The target was glycine/D-amino acid oxidase (deaminating) from Actinomycetota.

Target sequence: MSRHVIVIGSGLAGSAAARSIAQLGHRVTVLERFEESHLRGSSHGTERVFRLTYDDPKYIQLGLEALSGWARLSEETGAPLLHQVGMLDYGDAGVLATLEESCASNGVELERISQRDASLRWGGIKFDSDVLLQPVGGWIAADLALKAFASSAKRSGAEFHYHSPVLSIAKVRSGGWSVETQGDTLAADAVVVTTAGWTHELLSEVIDERFEVPPIKVTTEVVAYFERRDASLWPSFCHHLEPEIYGLPSPDGLVKIAEHGSGAETHPDERSFEPDAATIQRLEEYARDCLPGIAPTAVRSATCLYASTPTDDFFIERSGSLILGVGLGGHGFKFGPALGDRIASLVTDALAEASQ

Starting minibinder sequence: MSEYEKKLEELAKEIKEEIKEVFDEIRNGGSENVEERFEVILESYKKVKNRINVQSVFILQYYLRELEALIEELKKS

All structures here were modeled, and every binding outcome is a prediction drawn from them, not a measurement.

Once F58G, R65L and K76R were made, the binder was predicted to grip the target more tightly than the starting design did. On the binder's third helix, Phe58 had rested against target Leu67, Ala71, Leu82, Gln84 and Val136, and glycine gave up nearly all of that. Arg65 had hydrogen-bonded to the backbone of target Gln84, whereas leucine met Val85 and Leu233, a natural hydrophobic match. Position 76 stayed off the interface. Binder Ile59 also gained contact with target Pro135, while binder Glu66 lost its salt bridge to Arg121. Removing the ring may have let the helix settle differently, but no mutation could be credited alone. This mutant became the parent.

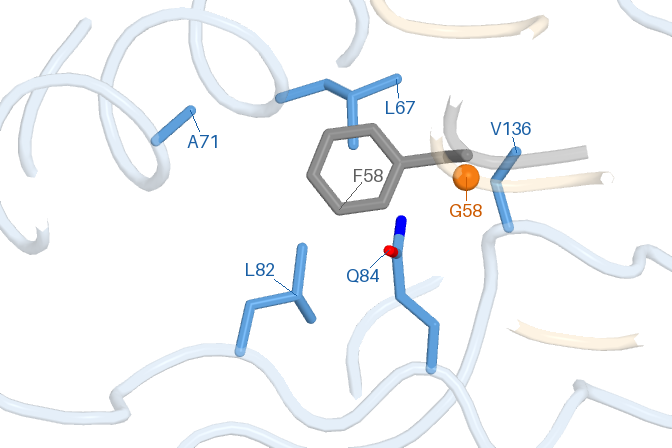
F58G near target Leu67, Ala71, Leu82, Gln84 and Val136, with the old side chain in gray, the new in orange and target residues in blue. Only one of the repeated predictions is pictured each time, with dashes for its possible hydrogen bonds; some don't hold up in repeat predictions, and the text doesn't count them.

The predicted effect of F23L, V54I, Q55N and L65K was strongly detrimental. Binder Gln55 had hydrogen-bonded to the backbone of target loop residues Gly107 and Glu109, which the shorter asparagine only grazed. Lys65 abandoned the hydrophobic patch that leucine had used, and Ile54 kept target Leu67 but lost Ser68. Position 23 made no lasting contact. The lost hydrogen bonds and packing probably both mattered.

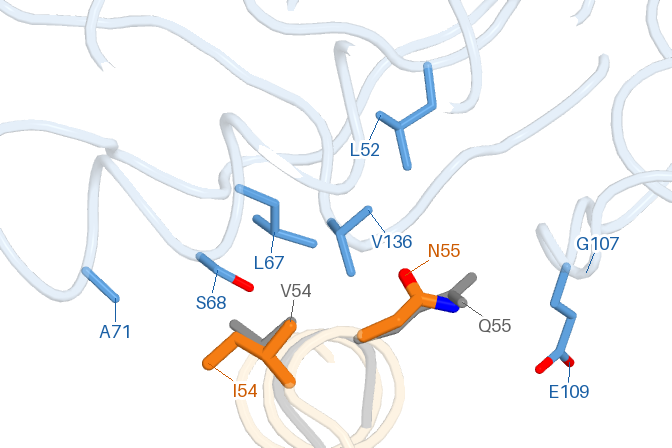
Q55N and V54I near target Leu67, Ser68, Gly107 and Glu109.

Swapping in K16N, I59R, L65F and E66N gave a binder predicted to be weaker than the parent. Arg59 formed a salt bridge with target Glu109, but binder Lys20, on the first helix, lost its own with Glu111. Phe65 kept leucine's partners, and positions 16 and 66 had little contact before or after. One ion pair had been traded for another, which did not clearly explain the decline.

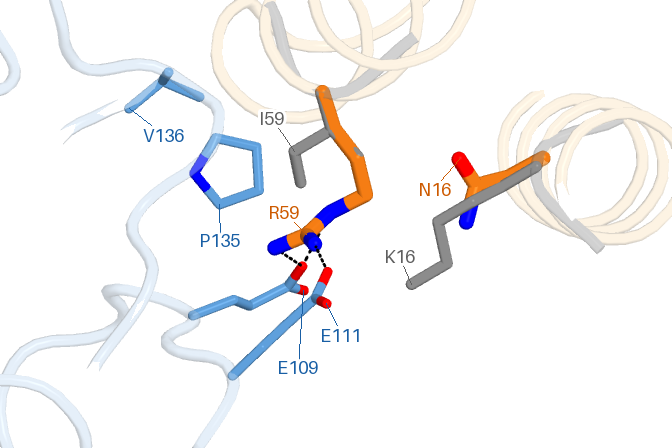
I59R and K16N near target Glu109, Glu111 and Pro135.

Carrying I59V, Q61N and A69Y, the next mutant was expected to bind about as before. Val59 kept target Pro135 but lost Glu109. Asn61 hydrogen-bonded to target Gln84, which glutamine had only brushed. Tyr69 extended alanine's contact with target Leu233 to Ser232 and hydrogen-bonded to the Ala231 backbone. These additions brought no net gain, so the parent stayed.

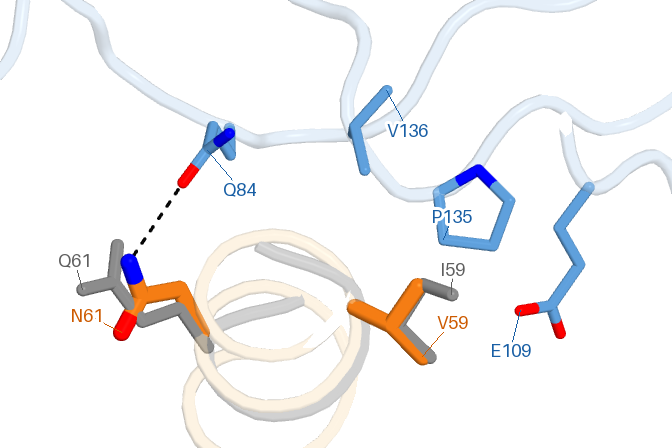
I59V and Q61N near target Gln84, Glu109 and Pro135.

With Q55F, Q61E and Y63V, predicted affinity fell far below the parent's. No reliable complex emerged, so only the old contacts could be read. Phenylalanine could not supply the side-chain hydrogen bonds of binder Gln55. Valine likewise lacked the hydroxyl and ring with which binder Tyr63 had bonded to target Glu111 and covered Pro135. Position 61 had little to lose.

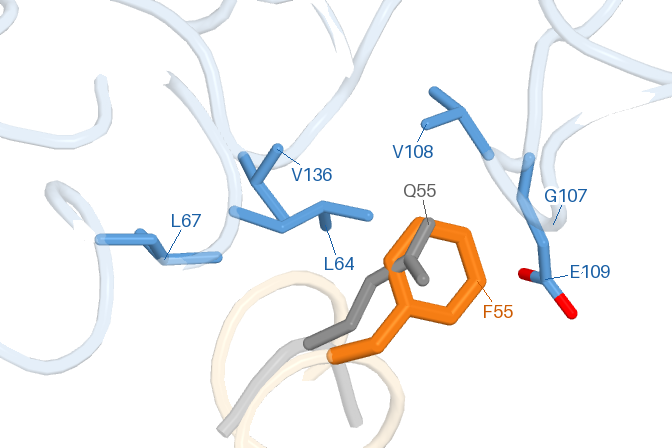
Q55F laid onto the parent's pose, near target Gly107, Val108 and Glu109.

For Y4E, N50D and I59V, the prediction was little or no change in affinity. Binder positions 4 and 50 remained clear of the target, and Val59 touched Glu109 and Pro135 just as isoleucine had. The extra carbon of isoleucine appeared dispensable, but the parent was kept.

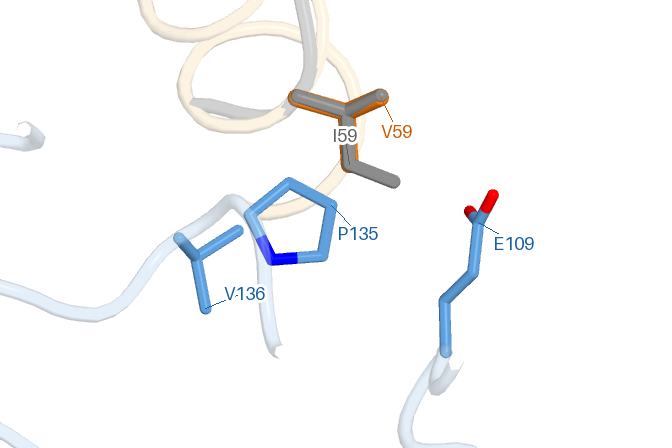
I59V near target Glu109, Pro135 and Val136.

Once F38R, V54I, Q55Y and G58S were introduced, the modeled grip was far looser, with no trustworthy placement of the binder. A bulky ring had again displaced the amide that let Gln55 bond to the target loop, and positions 54 and 58 had grown too. Binder Phe38, on the second helix, had not touched the target, though a charge there might have disturbed the fold.

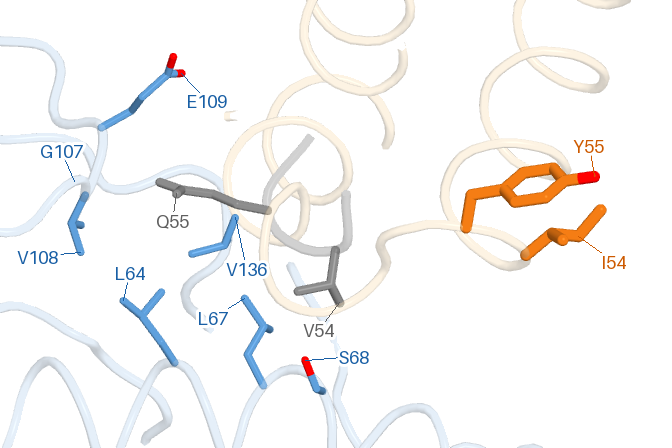
Q55Y and V54I laid onto the parent's pose, near target Leu67, Ser68, Gly107 and Glu109.

The computed effect of S2T, V54I and G58S was unfavorable. Binder position 2 lay outside the interface. Ser58 gained a hydrogen bond to target Gln84 and contact with Val136, while Ile54 again lost Ser68. With Gln55 retained, the decline was milder than in the previous mutant, suggesting that the tyrosine or Arg38 had added to that one's loss.

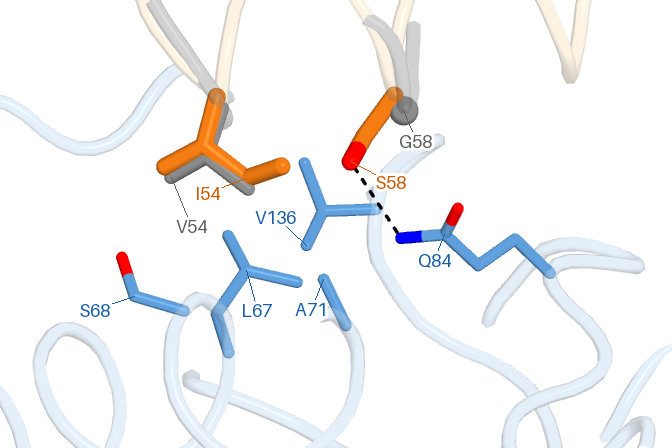
G58S and V54I near target Leu67, Ser68, Gln84 and Val136.

Substituting R27D, I59W, Q61T and Y62S left a much weaker predicted binder, with no dependable pose. Binder Tyr62 had spread across target Val85, Gly86, Leu133 and Pro135 and hydrogen-bonded to Arg121, a span serine could not cover. Tryptophan may also have crowded position 59. Binder Arg27 had leaned on target Arg121, so aspartate looked electrostatically sensible, but any benefit was hidden.

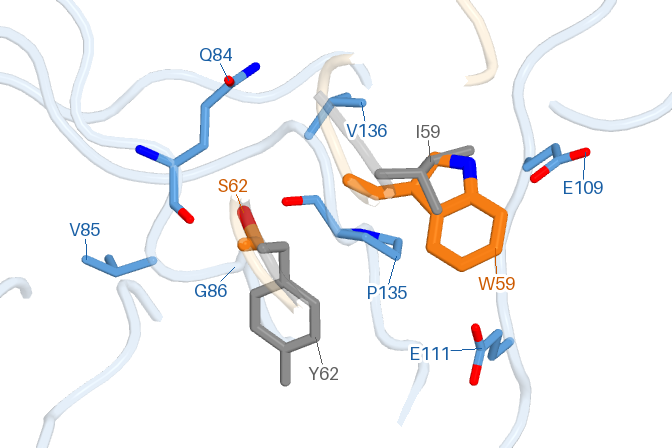
Y62S and I59W laid onto the parent's pose, near target Val85, Gly86, Glu109 and Pro135.

Bearing F23S, S44A, I59V and A69Y, the binder was predicted to engage the target more readily and became the new parent. Val59 preserved isoleucine's contacts, Tyr69 lay against target Ser232 as well as Leu233, and binder Glu66 recovered its salt bridge with Arg121. Positions 23 and 44 made no lasting target contact. Since I59V and A69Y had earlier been neutral alongside Q61N, the gain seemed to depend on the combination.

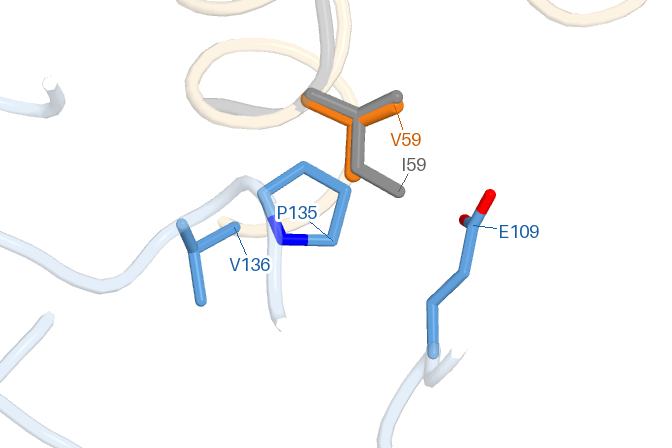
I59V beside target Glu109, Pro135 and Val136.

Y62R, Y63P, E66I and Y69F came next, and predicted affinity dropped sharply, leaving no credible complex. The two neighboring binder tyrosines that had covered target Pro135 were gone. Proline, lacking a backbone NH, may have broken the helix, and Arg62 would have put positive charge near target Arg121 just as Ile66 removed its acidic partner. Phe69, which lost only a hydroxyl, could not be judged separately.

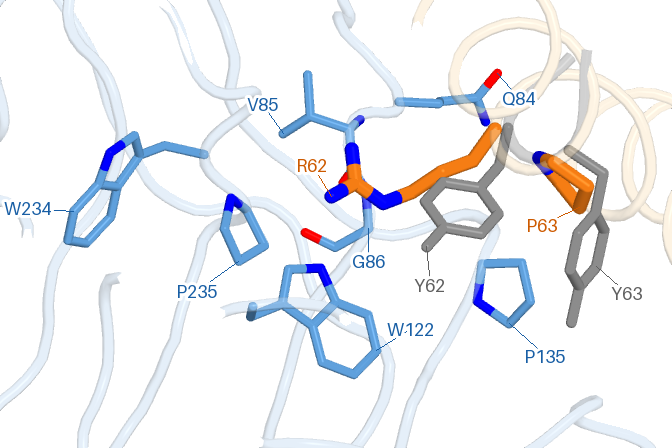
Y62R and Y63P laid onto the parent's pose, near target Val85, Gly86, Trp122 and Pro135.

For V54Q, Q55E and Q61N, the modeled affinity looked essentially unchanged, and the parent stayed. Gln54 kept valine's partners and added target Ala71, and Asn61 again bonded to Gln84. Glu55 held the hydrogen bond to the target's Glu109 backbone but lost Gly107 and Val108. Glutamate matches glutamine in length, which suggested that reach mattered here.

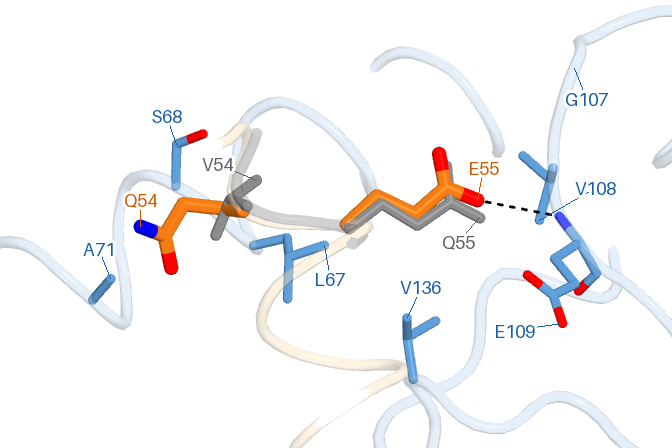
Q55E and V54Q near target Leu67, Ser68, Ala71, Gly107 and Glu109.

Once Q55D, V59I, Q61N and Y69S were in place, the binder was expected to hold on more loosely than the parent. Asp55, as short as asparagine, lost both bonds to the target loop, supporting the argument from reach. Ile59 touched only target Pro135, and Ser69 only Leu233. The bond from Asn61 to Gln84 evidently did not compensate.

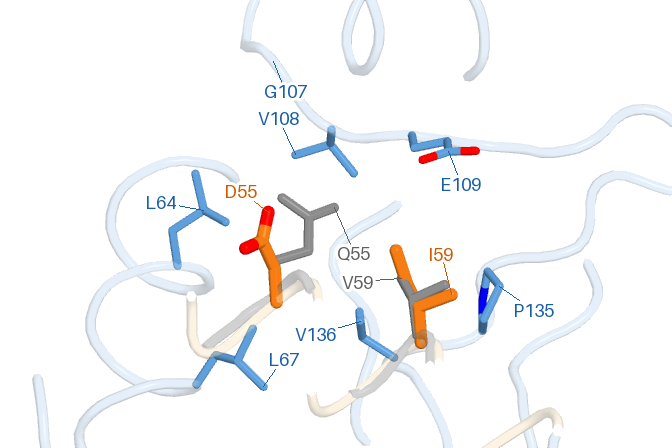
Q55D and V59I near target Gly107, Val108, Glu109 and Pro135.

The effect of G58F, V59I and Y69A, all reversions to starting residues, was predicted to be detrimental. Phe58 regained its broad contact around target Leu67 and Gln84, and Ile59 matched valine, but Ala69 no longer reached the target. Binder Gln61 gained a bond to Gln84, while Val54 lost target Leu67, Tyr62 its bond to Arg121, and Leu65 its contact with Val85. The ring may have filled its own site at its neighbors' expense.

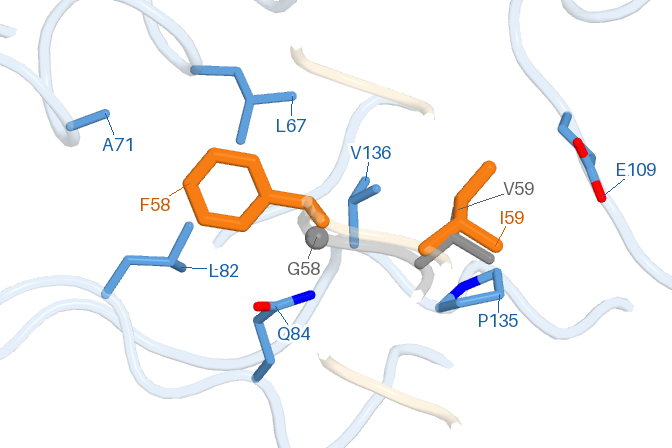
G58F and V59I near target Leu67, Ala71, Leu82, Gln84 and Pro135.

Swapping in S23L together with G58F, V59I and Y69A also produced a weaker predicted binder than the parent. Phe58 and Ala69 behaved as in the previous mutant, while Ile59 lost target Pro135. Binder Tyr62 and Leu65 both left Val85, and Tyr62 again lost its bond to Arg121. Leu23, the only difference between these two mutants, stayed off the target and offered no rescue.

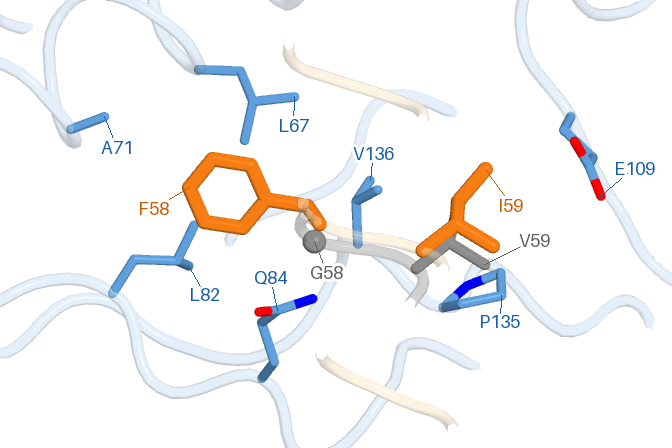
G58F and V59I near target Leu67, Gln84, Glu109 and Val136.

The best design overall carried F23S, S44A, F58G, I59V, R65L, A69Y and K76R. It had a confidently modeled interface and was predicted to bind better than the start.

Final sequence: MSEYEKKLEELAKEIKEEIKEVSDEIRNGGSENVEERFEVILEAYKKVKNRINVQSVGVLQYYLLELEYLIEELKRS

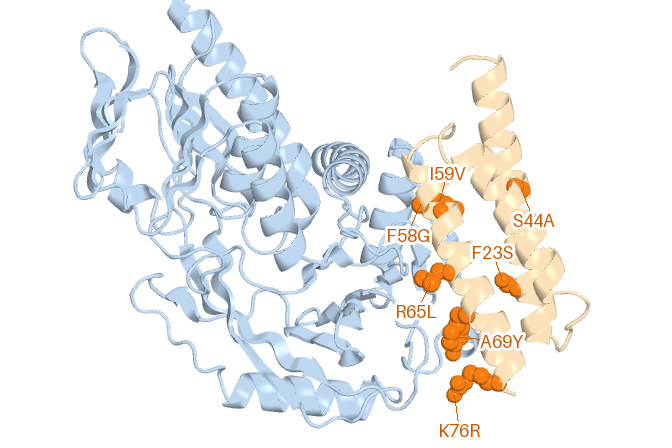
The whole final complex, with the target in pale blue, the binder in pale orange and side chains that differ from the start as orange spheres.

For this target, the predictions favored an interface carried by the binder's third helix, though mutations always came in groups and single-position lessons remain inferences. Position 55 suited a polar side chain long enough to reach the backbone of the target's Gly107 to Glu109 loop, with glutamine kept and glutamate tolerated. Tyr62 and Tyr63 covered target Pro135 while bonding to Arg121 and Glu111. Around them, the best design had valine or similarly modest bulk at 54 and 59, glycine at 58, leucine at 65 against target Val85 and Leu233, and tyrosine at 69 against Ser232 and Leu233. Binder Lys16, Lys20 and Glu66 paired with target Glu109, Glu111 and Arg121, respectively.

The predictions disfavored mutants with short or aromatic residues at 55, isoleucine at 54, serine or phenylalanine at 58, arginine or tryptophan at 59, lysine at 65, or replacements for Tyr62 or Tyr63. Extra contacts at one position were no assurance of better predicted binding, especially when neighboring residues lost theirs.